# Side-chain swaps in a minibinder against GroES

A tyrosine stands out on a loop of GroES, the bacterial co-chaperonin, with a lysine just before it and a run of small, polar and aliphatic residues after it. This stretch is the site addressed by an 82-residue helical minibinder. All structures and binding outcomes here come from computation, and none from measurement.

Target sequence: MFEKFRPLGDRVLVRRTQEQERTLGGLYIPDSAKEKPQMGKVVRAGEGERISATGAIVPLPVKEGDTIYFSKYAGTELSSDFLVVRKDEILGVLE

Starting binder: SERRARREIRRVGREFVRKKREIKRLLKQGTKESFRQAENLLDQMMAIYRDLLKRYSFSRLLDVNRQLQETKRIFMEARRAA

Modelled complex:
């Protein structure tokens, strides 16, 4: 549905995955639930962050196909499966 | 019906404004318990929003989403400061 969606700037379109909770035998994230990370696959990445002072475009550190981690509070959910995450909301990349 | 959908979305929007205010109040208290309570309220808002996304398109939920995103930002900033 959102595979033709083009995120702008430092935004990344992500398809949420359920494997993040089952990767470690189904109990990956403990009940102590403070910043519980989420996982998703990058479907499409924006062109990069524009630096207001110079106009330069800094490319994003992620690309299509990467699996990324982000906090459960990060991102804007567009549907049950898809969300938009900004660069500074990404905790890490799993290759 | 469309009329019922509009009423539900407006009702949730008002509820999100109230929950955002309560979360702000709890975060100002600054205790472990008040942060836990604020997080529970935010989780409730997220669950409600996800349920709406199952029944309504994102374009119908822009105001509800705006309240949710602002509330997330407030909570995350308070967590970093603690």
């Amino acid at each position: 549905m959102f595979e033709k969606f083009r995120p702008l700037g430092d935004r990344v379109l992500v398809r949420r995955t359920q494997e993040q909770e089952r990767t470690l035998g189904g109990l990956y994230i403990p009940d102590s639930a403070k910043e519980k990370p989420q996982m998703g696959k990058v479907v499409r990445a924006g062109e990069g962050e524009r630096i207001s002072a110079t106009g330069a475009i800094v490319p994003l550190p992620v690309k299509e196909g990467d699996t990324i981690y982000f906090s459960k509070y990060a991102g804007t959910e567009l549907s049950s499966d898809f969300l938009v995450v900004r660069k500074d909301e990404i905790l890490g990349v799993l290759e | 019906s469309e009329r019922r959908a509009r009423r539900e979305i407006r009702r949730v929007g008002r509820e999100f404004v109230r929950k955002k205010r309560e979360i702000k109040r709890l975060l100002k208290q600054g205790t472990k318990e008040s942060f836990r309570q604020a997080e529970n309220l935010l989780d409730q808002m997220m669950a409600i929003y996800r349920d709406l996304l199952k029944r309504y398109s994102f374009s119908r939920l822009l105001d509800v989403n705006r309240q949710l995103q602002e509330t997330k930002r407030i909570f995350m900033e308070a967590r970093r400061a603690a």

In the starting model, helices 2 and 3 of the binder surround the target's Y73 with L42, M46, F75 and M76. Farther along the loop, the binder's L53 and F58 meet the target's T76 to S79. Both chains have a K72, so its owner is always stated. Each variant is built on the template, meaning the best design so far, and compared with it.

## Variant 1: E to K at position 39

Swapping E to K at position 39, in helix 2, outperforms the starting design in silico. The glutamate forms a salt bridge with the target's K72, and both touches and hydrogen-bonds to the target's Y73. The lysine gives these up and puts a positive charge near the target's K72, while the binder's D43 gains a hydrogen bond to Y73. That new bond may compensate, but the contacts do not readily explain the gain. This variant becomes the template.

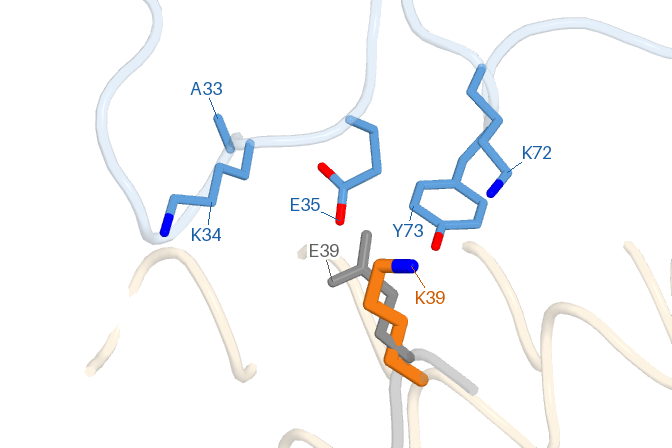
E to K at position 39 near the target's K72 and Y73, with the old side chain in gray, the new one in orange and target residues in blue. Dashes in these pictures mark polar contacts in a single prediction; some don't hold up in repeat predictions, and the text doesn't count them.

## Variant 2: R to Y at position 50, L to Q at position 53

With R to Y at position 50 and L to Q at position 53, the binder underperforms badly in silico. In the template's helix 2, R50 forms a salt bridge with the target's E77, though it lies near the like-charged R16, and L53 rests against the target's E77, L78 and S79. The variant has no reliable docked position. A charge and a hydrophobic side chain disappear together, so this result cannot assign the blame. Neither swap is kept.

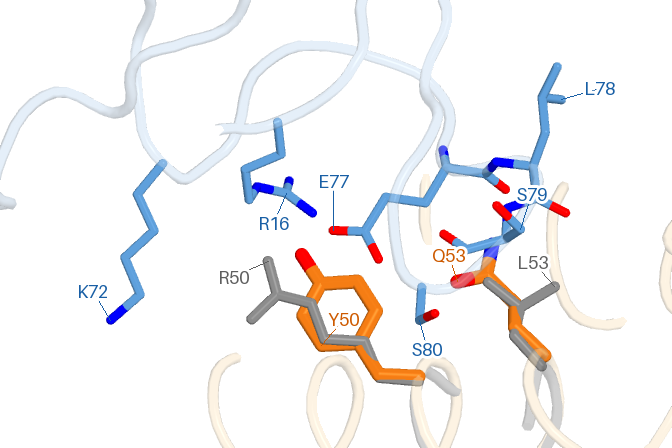
R to Y at position 50 and L to Q at position 53, laid onto the template's pose, near the target's R16, E77, L78 and S79.

## Variant 3: K to M at position 72

Changing the binder's K to M at position 72, in helix 3, is predicted to destabilize the complex greatly. The lysine lies against the target's Y73 and hydrogen-bonds to the backbone of G75. Methionine keeps the ring contact but has no amine to donate that bond, and a new contact between the binder's Q69 and the target's T76 does not make up for it. The charged tip seems to matter, and lysine stays.

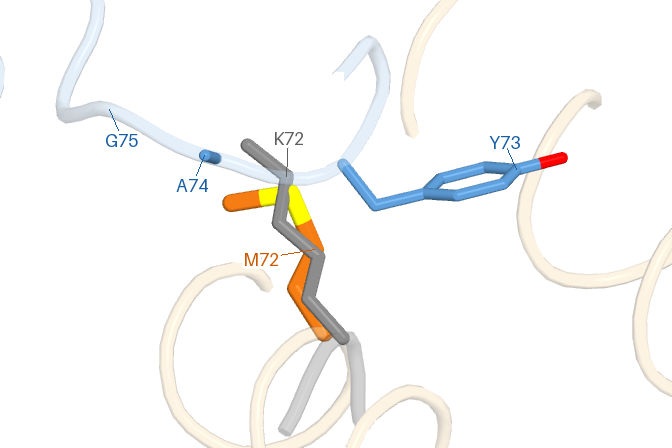
K to M at binder position 72, beside the target's Y73, A74 and G75.

## Variant 4: Q to T at position 69

The swap of Q to T at position 69, also in helix 3, underperforms in silico. Glutamine reaches the backbone of the target's G75 with a hydrogen bond, whereas the shorter threonine only grazes G75 and T76. Lost reach is a plausible part of the cost. The template is unchanged.

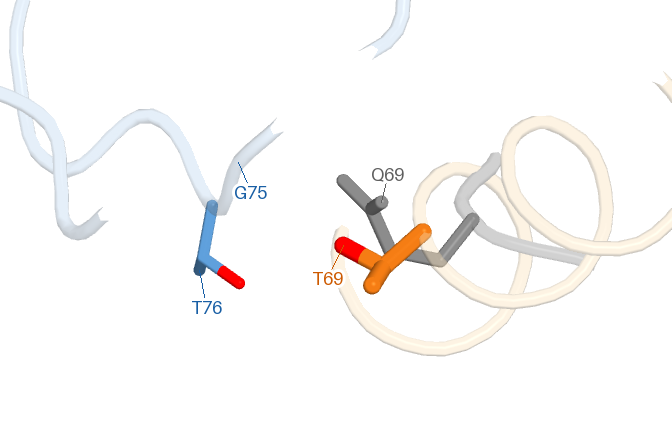
Q to T at position 69, with the target's G75 and T76.

## Variant 5: D to L at position 43, R to E at position 79

Together, D to L at position 43 and R to E at position 79 are predicted to destabilize the complex severely. In helix 2, D43 forms a salt bridge with the target's K72 and a hydrogen bond to Y73; leucine instead leans on the target's I29, K34 and Y73. In helix 3, R79 pairs with the target's E35, while glutamate merely brushes Y73. The binder's K39 also leaves the vicinity of the target's K72. Lost charge pairing probably outweighs the new packing, though the swaps cannot be judged separately. Both are dropped.

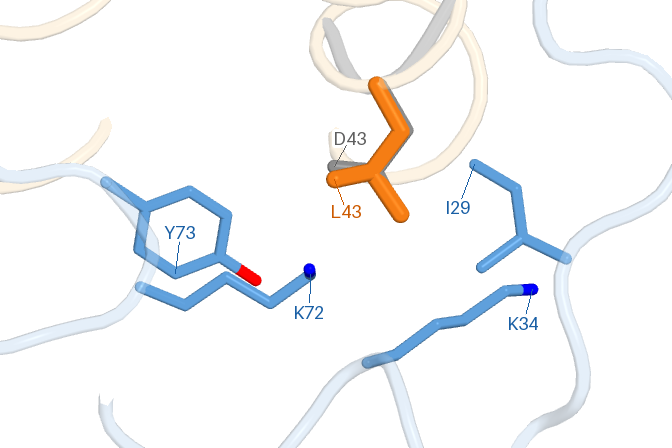
D to L at position 43, with the old binder laid onto the new pose, among the target's I29, K34, K72 and Y73.

## Variant 6: R to Q at position 36

With R to Q at position 36, in helix 2, the binder performs about level with the template in silico. Arginine has no lasting contact with the target, and glutamine only skims the target's A33. A position so peripheral plausibly has little influence. The template keeps R36.

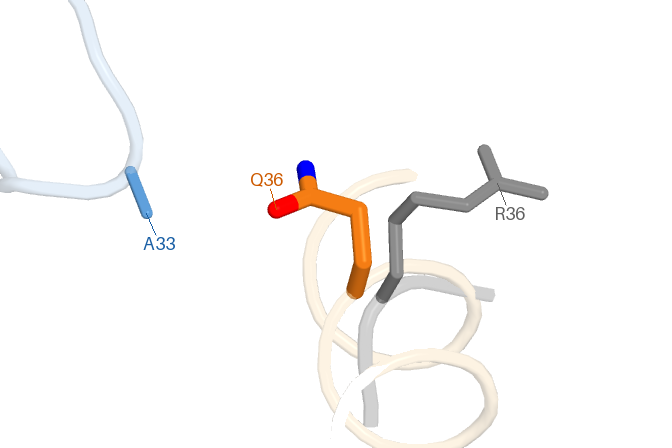
R to Q at position 36, near the target's A33.

## Variant 7: L to S at position 53, M to F at position 76

The combination of L to S at position 53 and M to F at position 76 underperforms by a wide margin in silico. The template's L53 covers the target's E77 to S79, and its M76 touches Y73 from helix 3. No dependable placement emerges for the variant. Serine may leave a gap and phenylalanine may crowd the tyrosine, but either could be responsible. Neither is carried forward.

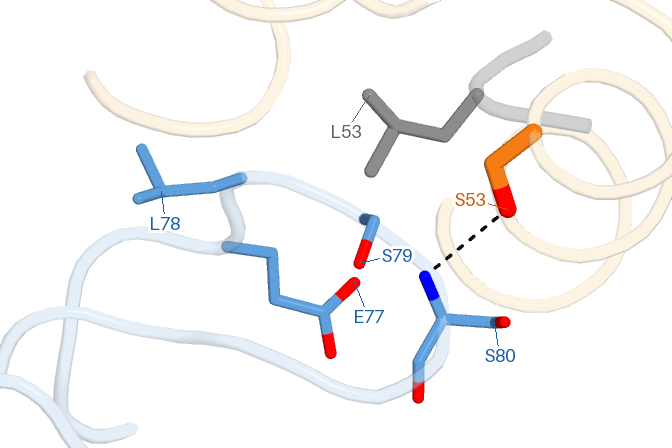
L to S at position 53, with the target's E77, L78, S79 and S80.

## Variant 8: L to Q at position 53

On its own, L to Q at position 53 is predicted to destabilize the complex strongly. Where leucine sits against the target's E77, L78 and S79, glutamine leaves the binder without a convincing pose. A polar amide is probably a poor partner for the target's L78. This swap alone is enough to produce a loss like that of variant 2, which leaves the effect of tyrosine at position 50 unknown. Leucine stays.

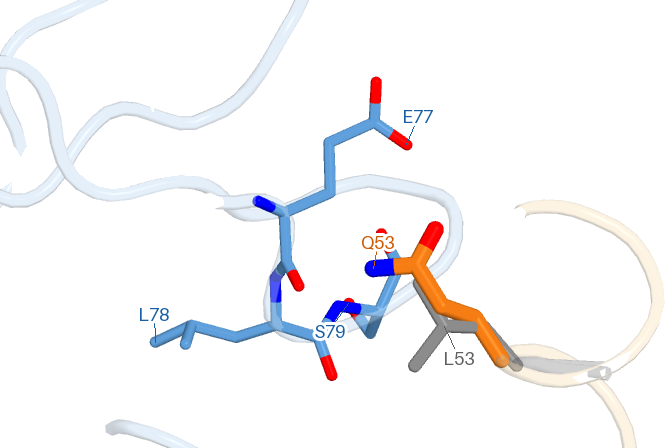
L to Q at position 53, laid onto the template's pose, against the target's E77, L78 and S79.

## Variant 9: F to M at position 58

In silico, F to M at position 58, in helix 3, underperforms heavily. The phenyl ring spans the target's T76 and L78, but methionine reaches only L78. The binder's Y49 also loses its hydrogen bond to the backbone of the target's E77. A broad, rigid ring may hold this segment in a way that a flexible chain cannot. The swap is discarded.

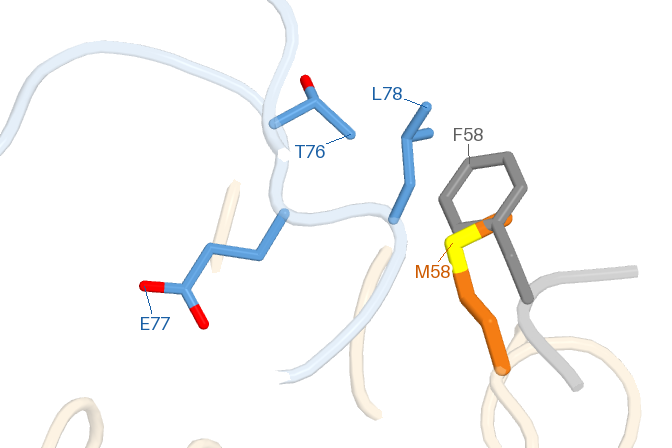
F to M at position 58, next to the target's T76, E77 and L78.

## Variant 10: F to A at position 58, F to M at position 75

A large destabilization is predicted for F to A at position 58 combined with F to M at position 75. These helix 3 rings serve different parts of the site: F58 meets the target's T76 and L78, and F75 meets Y73. Without them, the model cannot place the binder with confidence. Variant 9 makes position 58 a likely contributor, but the share of position 75 is unresolved. Both rings remain.

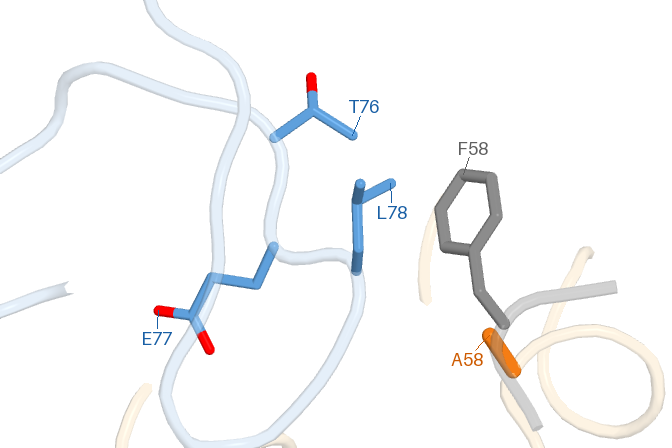
F to A at position 58, with the target's T76, E77 and L78.

## Variant 11: Q to H at position 69

The binder with Q to H at position 69 underperforms the template in silico. Histidine retains the hydrogen bond that glutamine makes to the backbone of the target's G75, so the contacts do not account for the loss. Read alongside variant 4, this suggests that the bond alone is insufficient and that glutamine's shape or flexibility also counts. Q69 stays.

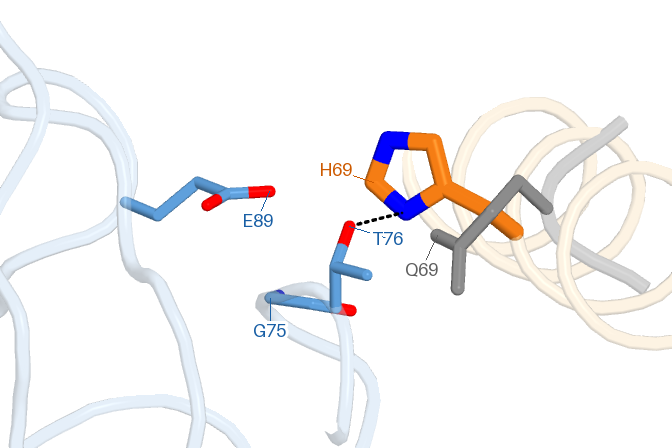
Q to H at position 69, near the target's G75, T76 and E89.

## Variant 12: L to N at position 53

Swapping L to N at position 53 is predicted to destabilize the complex sharply. Leucine's close fit against the target's E77, L78 and S79 gives way to glancing contacts from E77 through S80. Asparagine branches much as leucine does but is smaller and polar, so it probably fills this space poorly. It is not adopted.

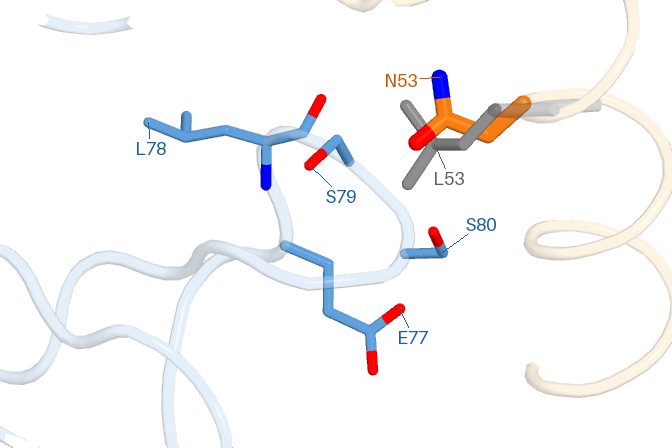
L to N at position 53, facing the target's E77 through S80.

## Variant 13: L to M at position 53

The swap of L to M at position 53 underperforms severely in silico. Methionine keeps leucine's contacts with the target's E77 and S79 but misses L78. Elsewhere, the binder's K39 gains contact with the target's Y73, and its Q69 with T76, without rescuing the result. Hydrophobicity alone appears inadequate here; the series points to leucine's particular fit against L78. The template is unchanged.

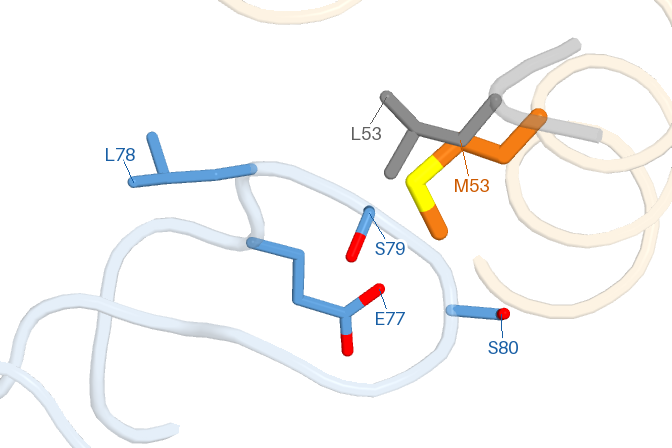
L to M at position 53, alongside the target's E77, L78, S79 and S80.

## Variant 14: M to F at position 46

Changing M to F at position 46, in helix 2, is predicted to destabilize the complex substantially. Methionine nestles against the target's K72 and Y73, while the phenylalanine variant finds no trustworthy binding position. A rigid ring may be too bulky for a space that a flexible chain can follow. M46 is retained.

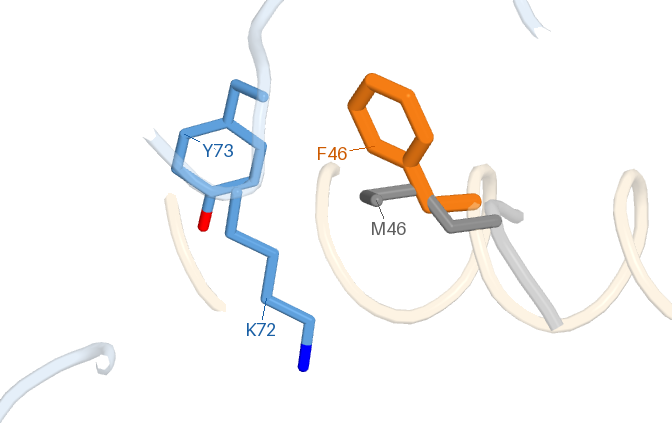
M to F at position 46, by the target's K72 and Y73.

## Variant 15: Y to K at position 49

With Y to K at position 49, in helix 2, the binder outperforms the template in silico. Both side chains hydrogen-bond to the backbone of the target's E77, and the neighboring binder residue R50 loses its packing against E77. A positive charge near that glutamate may help, although no new salt bridge appears at this stage and the contacts leave the gain unexplained. This variant is the new template, with K39 and K49.

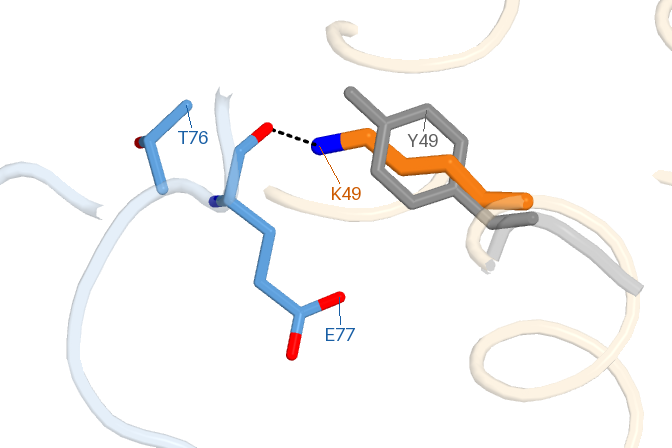
Y to K at position 49, near the target's T76 and E77.

## Variant 16: R to I at position 50, N to T at position 65

The pair R to I at position 50 and N to T at position 65 is predicted to stabilize the complex. Isoleucine gives up arginine's salt bridge with the target's E77, removes a positive charge near the target's R16, and settles against E77 and S80. Position 65, in helix 3, only grazes the target's T76 before and after.

Around them, the binder's K49 now lies along E77 and forms a salt bridge with it, and its K54 meets S80. The binder's K72 loses a hydrogen bond to the backbone of Y73. Handing the salt bridge to K49 while relieving repulsion is a plausible explanation, but neither swap is tested alone. Both enter the template.

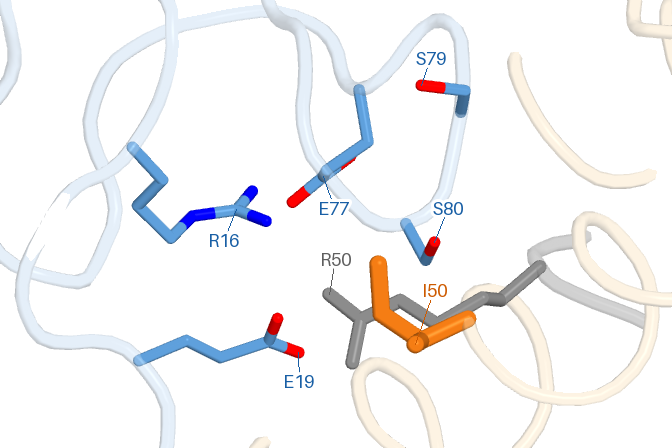
R to I at position 50, among the target's R16, E19, E77, S79 and S80.

## Variant 17: R to E at position 36

Reversing the charge with R to E at position 36 is predicted to leave the stability of the complex essentially unchanged. Neither side chain holds a persistent contact with the target, which probably explains the indifference. The swap is not kept.

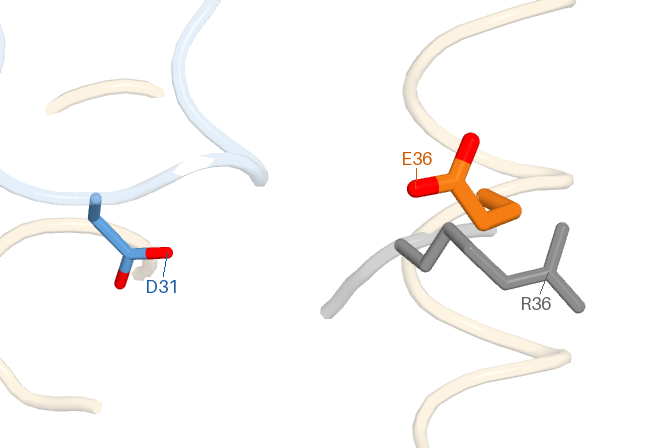
R to E at position 36, with the target's D31.

## Variant 18: R to Q at position 36

On the updated template, R to Q at position 36 again makes no appreciable difference in silico. Like arginine, glutamine does not steadily engage the target. Positive, negative and neutral side chains all seem tolerated here, and R36 remains.

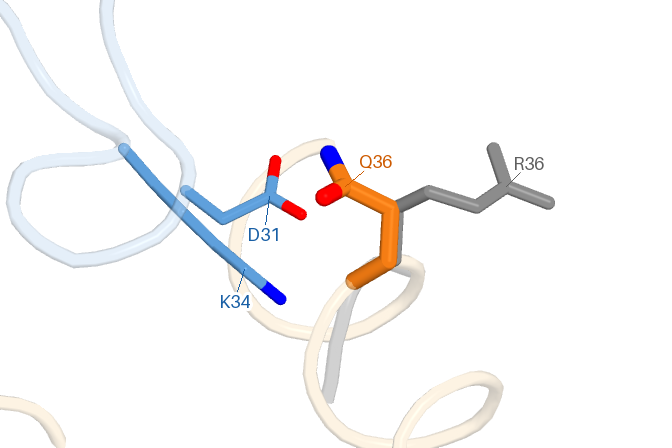
R to Q at position 36, with the target's D31 and K34.

## Variant 19: L to A at position 27

The variant with L to A at position 27 roughly matches the template in silico. This helix 1 position has no sustained contact with the target as either leucine or alanine, so trimming it presumably leaves the interface alone. The template keeps L27.

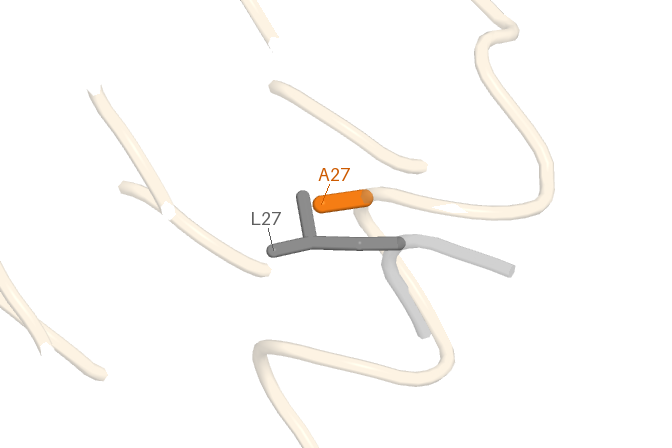
L to A at position 27, with no target residue close enough to be drawn.

## What GroES wants from a binder

The best design is variant 16, which carries K39, K49, I50 and T65. It far outperforms the starting design in silico, and its interface is predicted with confidence.

Final binder: SERRARREIRRVGREFVRKKREIKRLLKQGTKESFRQAKNLLDQMMAIKIDLLKRYSFSRLLDVTRQLQETKRIFMEARRAA

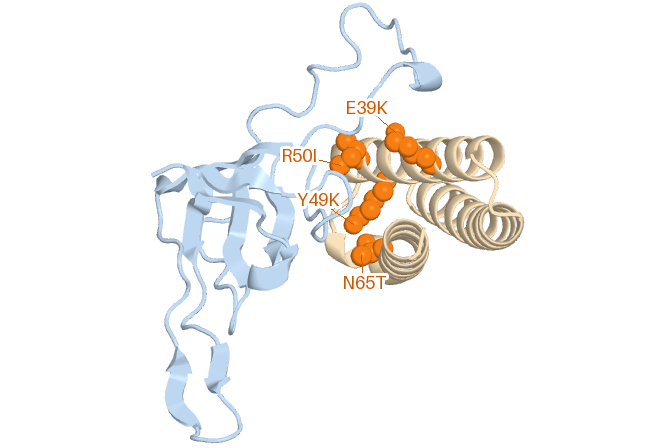
The whole final complex, with the target in pale blue, the binder in pale orange and the side chains that differ from the start as orange spheres.

The predictions favor a close hydrophobic fit in two places. Around the target's Y73, the binder supplies L42, M46, F75 and M76, with flexible methionine preferred to phenylalanine at position 46; the other three are not tested individually. At the target's L78, the models want leucine at binder position 53 and the phenylalanine ring at position 58. Even methionine is a costly substitute at either.

Between these patches, the predictions favor long polar side chains that reach the loop's backbone: binder Q69 and K72 for the target's G75, and binder K49 for E77. In the final model, both of these lysines also form salt bridges with E77, while the binder's I50 and K54 extend the contact to S80. Binder D43 and R79 pair with the target's K72 and E35, and replacing them together is strongly disfavored. Lysine is preferred to glutamate at position 39 despite the nearby like charge, so a modelled salt bridge is not always worth keeping.

The changes the predictions argue against are polar or unbranched replacements at position 53, a smaller side chain at 58, a bulky ring at 46, loss of the amine at binder position 72, and threonine or histidine at 69. Positions 27 and 36 tolerate the swaps tried but offer no predicted gain.